Designing a minibinder against the ClpS core domain

The target is a protein from Flavobacteriales containing the core domain of the adaptor ClpS. In bacteria, ClpS recognizes the N-terminal residues of proteins destined for degradation. The site considered here combines an acidic loop with neighbouring helices, which present a hydrophobic surface bordered by carboxylates and histidines.

Target sequence: MEQEFDYIKDGKDYNKVSESKLILIDDDYNTFDHVVDCLVSLCDHNKIQAEQCALLTHHKGFCEILNGKSIDLELIKKDLLIYGLNVKVI

The starting binder, a helical protein of 94 residues: MRISLERLIEALIEVLFVVVLGERGRSVEEVIEEALEVAAAELERQYGPSEEVLREAERLRERIKELAREVIEEYRRSGIKDPEEFLRRRRARQ

In silico complex, binder last:
Amino acid sequence: MEQEFDYIKDGKDYNKVSESKLILIDDDYNTFDHVVDCLVSLCDHNKIQAEQCALLTHHKGFCEILNGKSIDLELIKKDLLIYGLNVKVI
Amino acid sequence: MRISLERLIEALIEVLFVVVLGERGRSVEEVIEEALEVAAAELERQYGPSEEVLREAERLRERIKELAREVIEEYRRSGIKDPEEFLRRRRARQ
Repeated sequence: MEQEFDYIKDGKDYNKVSESKLILIDDDYNTFDHVVDCLVSLCDHNKIQAEQCALLTHHKGFCEILNGKSIDLELIKKDLLIYGLNVKVI
Repeated sequence: MRISLERLIEALIEVLFVVVLGERGRSVEEVIEEALEVAAAELERQYGPSEEVLREAERLRERIKELAREVIEEYRRSGIKDPEEFLRRRRARQ
């Protein structure tokens, strides 16, 4: 009878899901300025923030460009994919 | 992504300028050295490691130091308080 009645173990921890991250992944075909423009217009970065993210992506191969709720990031990801950027939500 | 070396240096100077002015406990020299590491890595990425790449990285070091000092001097003369607003106006002037 003990742990078989684990009402507390129920999935009430839906809110334990940490914030998701939108990751930009480097590629060989986009120009630096195209990436910067996309970050400014689609991710609401200012120019300097976008340049920093693009530089990090180029240097390290990837960079976190946004964080937030998965559903919001998936919408932004769809737009970025249309503009040719390589992105993932994790 | 594709980027010319000239554009890379420009972007590095702008980002470094904002970081230096906004970050406590970091000297201009530390920030410049980080920029040099990124620039040197880009040279190696584009051309491969070689003595020529090392010499170009050394020339870049002096160029980056001069540009960074020049941008900081312009900022201090401008009277503009917000570093990002200053860079926006500087970019429009060019």

All structures and binding outcomes here come from computational prediction, and none has been measured experimentally.

In the starting model, binder Met1 nestles among target Phe32, Val35, Ala54, Thr57 and His58, while the backbone of Met1 and Arg2 hydrogen-bonds along the target loop. The binder's first helix crosses target Phe32, Ile48, Glu51 and Leu55. Its second helix meets target His58 and His59, and its fourth reaches Asn46 and Ile48. Each mutant is made from, and compared with, the parent sequence, meaning the best design at that point. Edits always refer to binder residues.

1. Ala41Glu/Glu44Ile, in the second helix, is predicted to be tolerated, with no real change in binding. Ala41 has no persistent partner on the target, and the longer glutamate only grazes target His59. Position 44 stays out of the interface whether charged or hydrophobic, which probably explains the indifference. The parent sequence is kept.

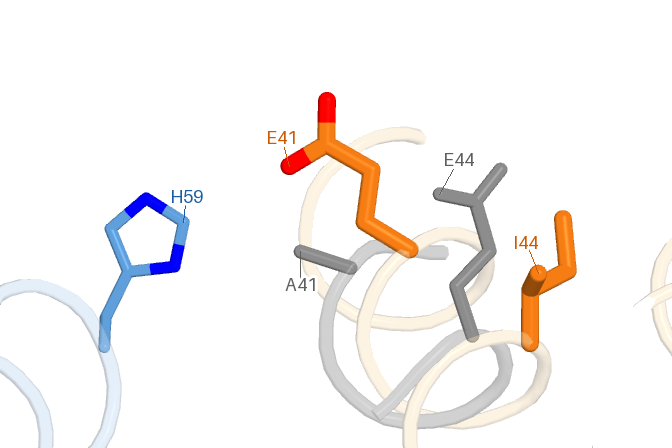
Ala41Glu/Glu44Ile beside target His59, with old side chains in gray, new ones in orange and target residues in blue. Dashes in these pictures mark polar contacts in a single prediction; some don't hold up in repeat predictions, and the text doesn't count them.

2. Met1Phe/Arg7His is predicted to diminish binding and is discarded. In the parent sequence, Met1 occupies its largely hydrophobic pocket, while Arg7, on the first helix, lies against target Phe32 and forms salt bridges with Asp33 and Glu51. The mutant cannot be placed reliably on the target. A rigid ring may fit the pocket less well than flexible methionine, and histidine lacks arginine's reach and dependable charge, but either edit could be responsible.

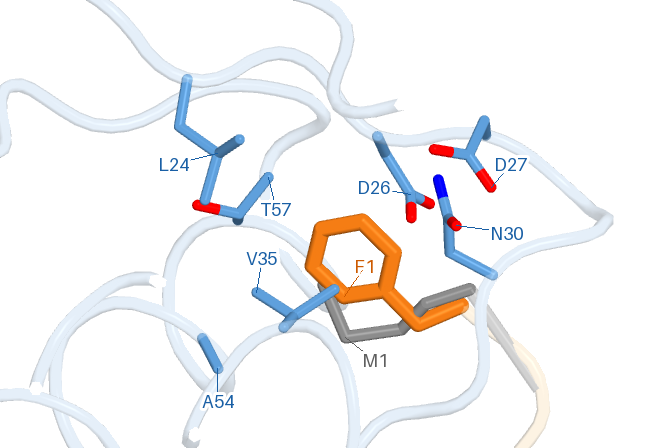
Met1Phe among target Leu24, Asp26, Asp27, Asn30, Val35, Ala54 and Thr57.

3. With Val19Thr, predicted binding is essentially unchanged. Val19, late in the first helix, only brushes target Gln52, and threonine makes no lasting contact. This peripheral position seems to accept a hydroxyl in place of a methyl group, and the parent sequence stays as it is.

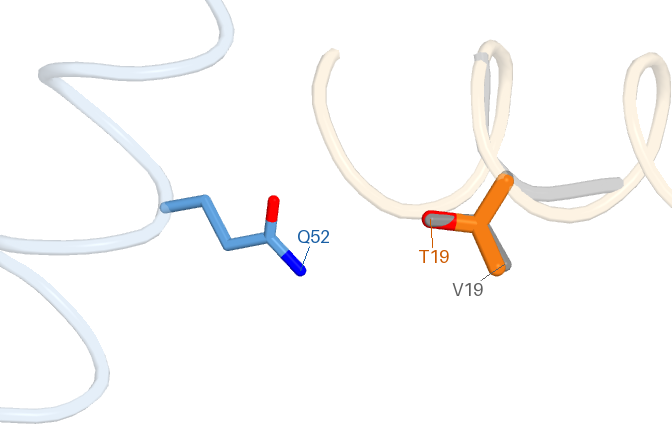
Val19Thr shown with target Gln52.

4. Val15Ala is predicted to be severely damaging. Val15 projects from the first helix onto target Glu51, Gln52 and Leu55, and with alanine there the model finds no convincing binding arrangement. Since this is a lone edit, the loss can be assigned to position 15. The branched side chain probably fills space against the target helix that a single methyl group leaves empty, and valine is retained.

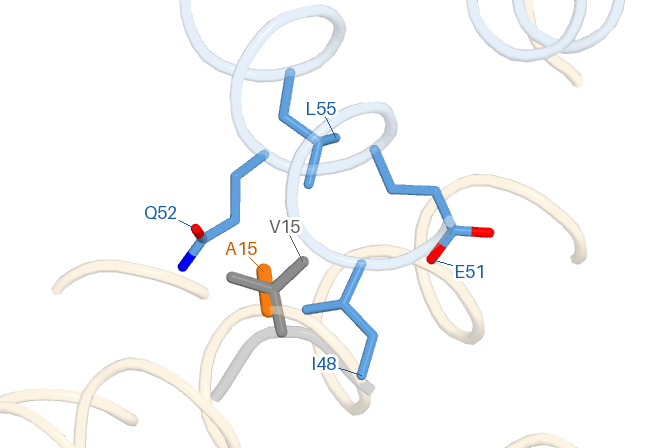
Val15Ala with target Ile48, Glu51, Gln52 and Leu55.

5. Predicted binding is weaker for Arg7Lys/Glu14Ser, both in the first helix. Lysine keeps the salt bridge to target Asp33 but gives up arginine's bridge to Glu51 and its packing against Phe32. Ser14 removes a negative charge near target Glu51, yet hardly reaches that residue or Ile48. Binder Arg91 now pairs with Glu51, apparently without making up the difference. Loss of the broad guanidinium group is a plausible cause, though the serine may contribute, and neither edit is kept.

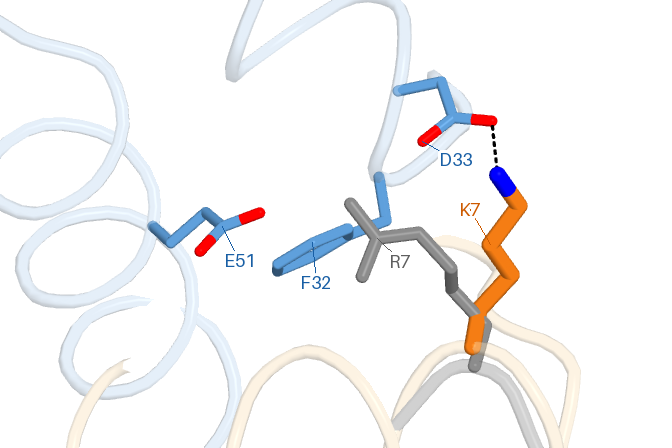
Arg7Lys with target Phe32, Asp33 and Glu51.

6. On its own, Glu14Lys is predicted to diminish binding. This is surprising, because Glu14 sits close to the like-charged target Glu51, and lysine turns that apparent repulsion into a salt bridge. The contacts do not explain the result. An exposed ion pair can be worth little once the cost of shedding water is paid, so a new bridge is no guarantee of improvement. The parent sequence stands.

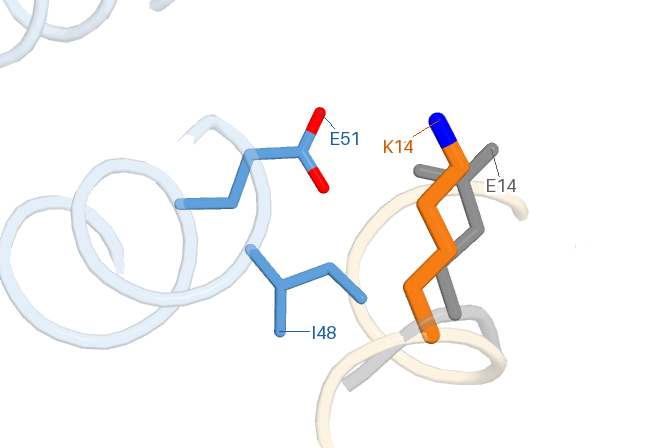
Glu14Lys alongside target Ile48 and Glu51.

7. Ile9Val/Glu14Asp/Phe17Val, all in the first helix, is predicted to boost binding, and this mutant becomes the parent sequence. Asp14 still carries a negative charge near target Glu51, but now packs against it and Ile48. Positions 9 and 17 have no regular target contact before or after. Elsewhere, binder Met1 loses its backbone hydrogen bond to target His58, Ile3 its packing on His58, and Val15 its packing on Leu55. The smaller side chains may let the helix settle differently, although no single edit can take the credit.

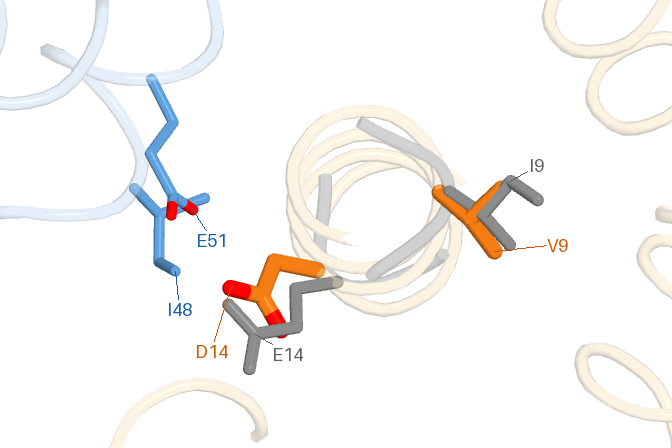
Glu14Asp and Ile9Val with target Ile48 and Glu51, the old binder superimposed on the new pose.

8. For Ile3Tyr/Ala41Gln, predicted binding is far weaker. Ile3, in the N-terminal loop, rests on target Phe32, whereas Ala41 only skims His59. The mutant has no trustworthy pose from which to read new contacts. Because position 41 accepts the similarly sized glutamate in mutant 1, suspicion falls on the tyrosine, whose bulk could displace the neighbouring backbone from the target loop. Both edits are dropped.

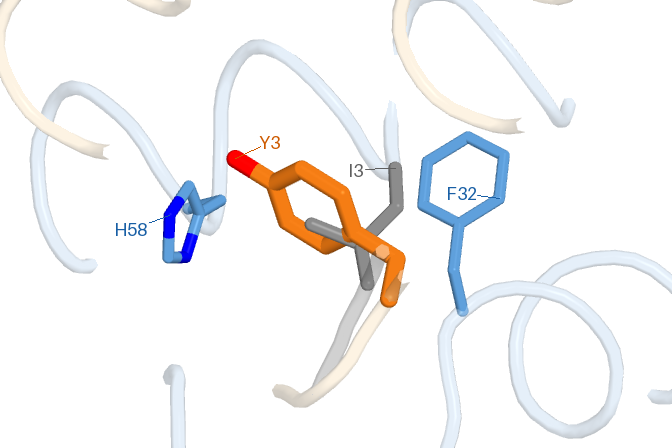
Ile3Tyr with target Phe32 and His58.

9. Pro49Glu/Glu66Ala is predicted to be advantageous and is carried forward. Position 49 lies in the loop after the second helix and position 66 in the third helix, and neither engages the target in either form. The interface gains packing between binder Glu84 and target Asn46. Alanine favors helices and replacing proline frees the backbone, so an indirect effect through the binder's fold is possible, but the contacts do not establish it.

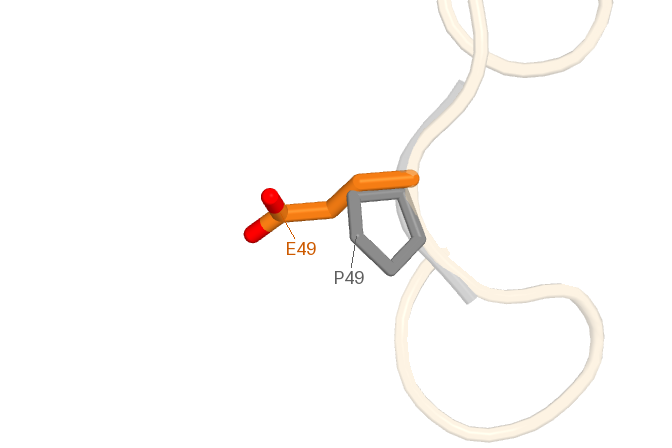
Pro49Glu, with no target residue near enough to be drawn.

10. Leu12Ile/Glu37Arg/Arg91Gln is predicted to diminish binding sharply and is set aside. Position 12, in the first helix, contacts target Leu55 with either side chain, and position 37, in the second, remains at the fringe of His59. In the fourth helix, position 91 trades a glancing contact with target Glu51 for one with Lys47. Binder Glu42 even gains packing on target His58. Such modest shifts do not account for so large a loss, though isoleucine's branching near the backbone might disturb the helix or its fit against Leu55.

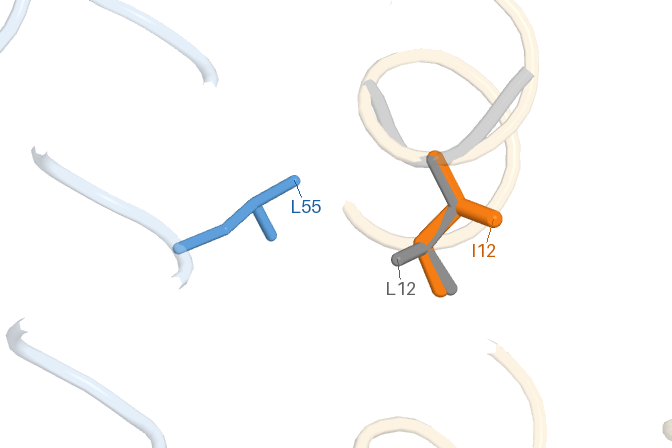
Leu12Ile next to target Leu55.

11. Leu36Lys makes predicted binding stronger and joins the parent sequence. Neither leucine nor lysine at this second-helix position has a sustained contact with the target, and the added packing is elsewhere, between binder Arg2 and target Thr31. The benefit belongs to this edit, but its mechanism is uncertain. Lysine may suit the glutamate-rich helix around it, or make the binder's overall charge more compatible with an acidic target.

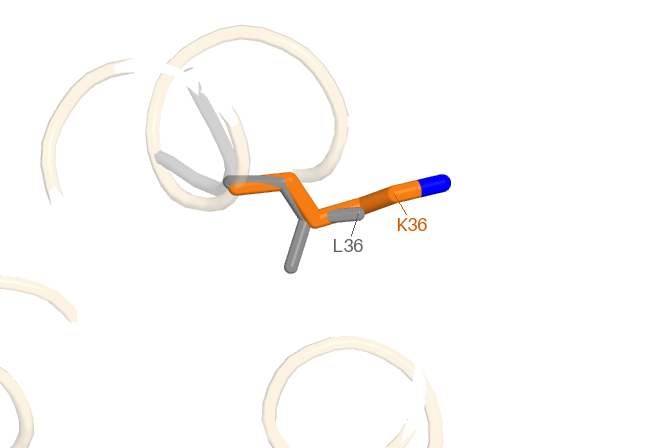
Leu36Lys, with no target residue within drawing distance.

12. Lys65Arg, in the third helix, is predicted to be tolerated without any clear gain. The positive charge is conserved, and neither side chain engages the target. Binder Arg2 loses its packing on target Thr31 at no evident cost, which suggests that this contact is not the source of the preceding improvement. Lys65 stays.

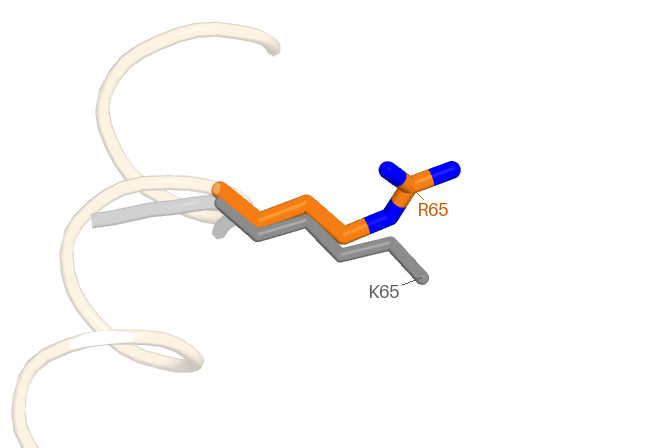
Lys65Arg, with no target residue close enough to show.

13. Val19Thr/Ile72Leu is predicted to boost binding, and both edits are adopted. Threonine, like valine, makes only slight contact with target Gln52, and position 72 in the third helix remains outside the interface. Binder Arg2 loses its hydrogen bond to the backbone of target Tyr29 and its packing on Thr31, so the contacts offer no explanation for the gain. Val19Thr alone is neutral in mutant 3, which points toward Leu72 or the combination, although that comparison involves an earlier parent sequence.

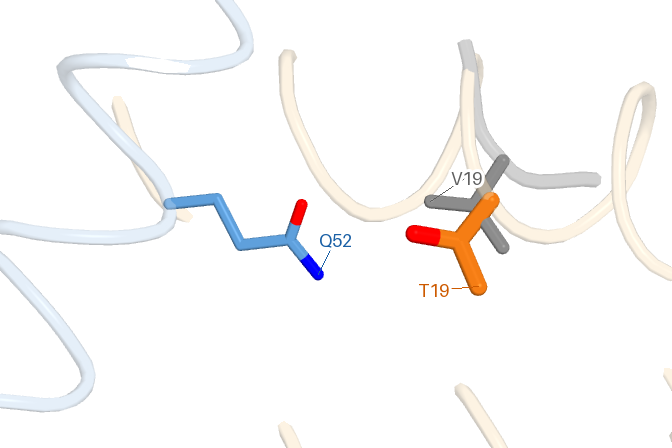
Val19Thr in relation to target Gln52.

14. Predicted binding is much weaker with Leu8Asp/Leu12Met/Arg91Lys, and the mutant is not kept. In the parent sequence, Leu12 leans on target Leu55, Leu8 lightly touches it, and Arg91 lies near the like-charged target Lys47. The mutant's placement is too uncertain to describe. Aspartate at position 8 is the most drastic change, putting a charged, poor helix former beside a hydrophobic patch, but its effect cannot be separated from those of the other edits.

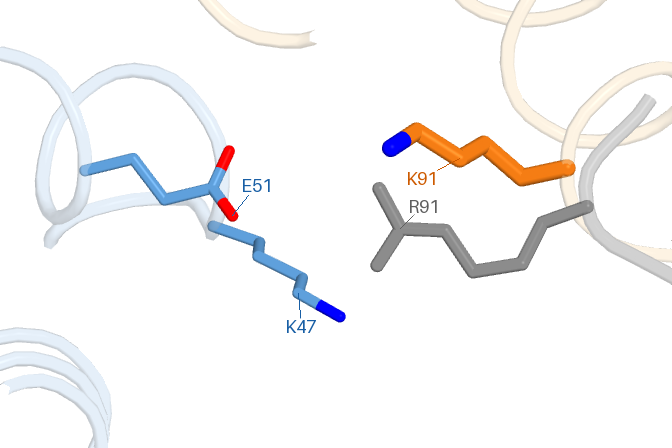
Arg91Lys with target Lys47 and Glu51, the mutant superimposed on the earlier design's pose.

15. Arg7Gln/Leu8Ile/Glu42Asp is predicted to be highly damaging. Gln7 still lies on target Phe32 and hydrogen-bonds to Asp33, but a neutral amide cannot reproduce arginine's salt bridges to Asp33 and Glu51. Ile8 now packs against target Leu55, and Asp42, in the second helix, preserves the hydrogen bond to His58. Binder Val15 loses its packing on Glu51, while Ile3 regains His58 and Arg91 pairs with Glu51. As in mutant 5, losing Arg7 is the likeliest cause, though it is not isolated. The parent sequence is unchanged.

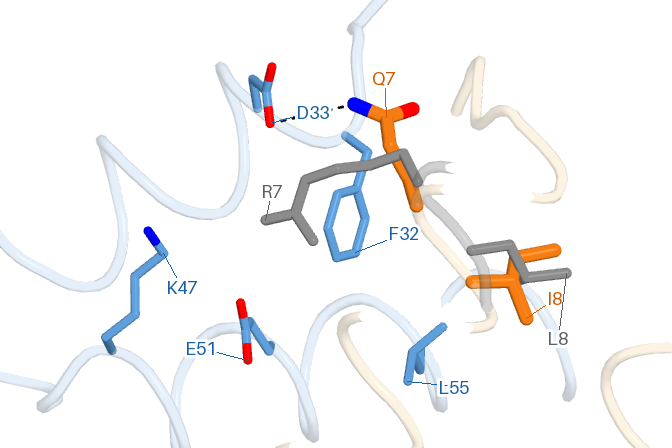
Arg7Gln and Leu8Ile with target Phe32, Asp33, Lys47, Glu51 and Leu55.

16. Arg7Glu/Leu12Phe is predicted to diminish binding greatly and is not carried forward. Glu7 maintains packing on target Phe32, but the salt bridges disappear and a negative charge now faces Asp33. Phe12 still contacts target Leu55. Again binder Val15 loses its packing on Glu51 and Ile3 picks up His58, hinting at a similar shift of the binder. Charge reversal is a natural explanation, though the larger ring at position 12 may add to the cost.

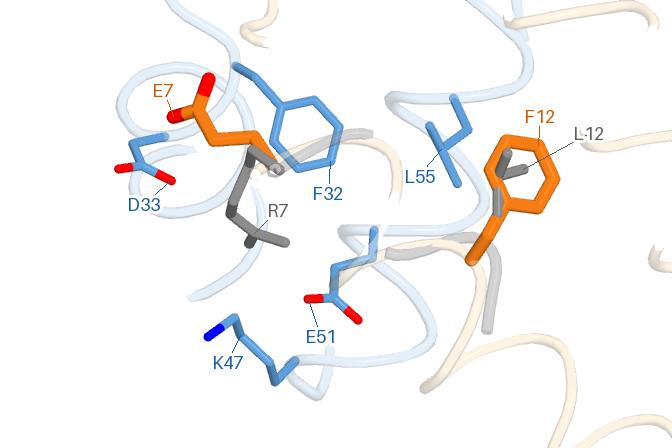
Arg7Glu/Leu12Phe with target Phe32, Asp33, Lys47, Glu51 and Leu55.

The best design overall is mutant 13, which carries Ile9Val/Glu14Asp/Phe17Val/Val19Thr/Leu36Lys/Pro49Glu/Glu66Ala/Ile72Leu relative to the start. Its predicted binding is far stronger than that of the starting binder, and its interface is modelled with confidence.

Final sequence: MRISLERLVEALIDVLVVTVLGERGRSVEEVIEEAKEVAAAELERQYGESEEVLREAERLRERIKALAREVLEEYRRSGIKDPEEFLRRRRARQ

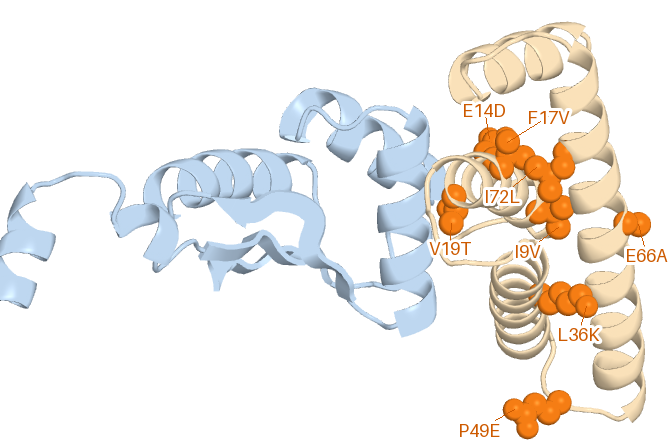
The whole final complex, with the target in pale blue, the binder in pale orange and side chains that differ from the start as orange spheres.

For this target, the predictions favor a binder whose N-terminal backbone hydrogen-bonds to target Asp26, Asp27, Asn30 and Phe32, with Met1 in the pocket and an aliphatic Ile3 against Phe32. Along the first helix, they favor Arg7 spanning target Asp33 and Glu51, followed by a compact hydrophobic face of Ala11, Leu12, Val15 and Val18 over target Phe32, Leu55 and Ile48. The case for Val15 is the most direct, since positions 1, 3, 7 and 12 change only alongside other edits, and positions 11 and 18 are never varied. At position 14 the best design has a short aspartate, despite the nearby target Glu51. Around this core, binder Val38 covers target His59, Glu42 and Arg45 hydrogen-bond to His58, and Glu84 meets Asn46 and Ile48.

The predictions argue against shrinking Val15 or placing lysine at position 14. Less directly, they discourage replacing Arg7, introducing aromatic rings at positions 1 and 3, reshaping Leu12 or charging position 8. Most of the retained edits lie outside the interface, so the modelled results favor preserving these anchors while exploring the scaffold that supports them.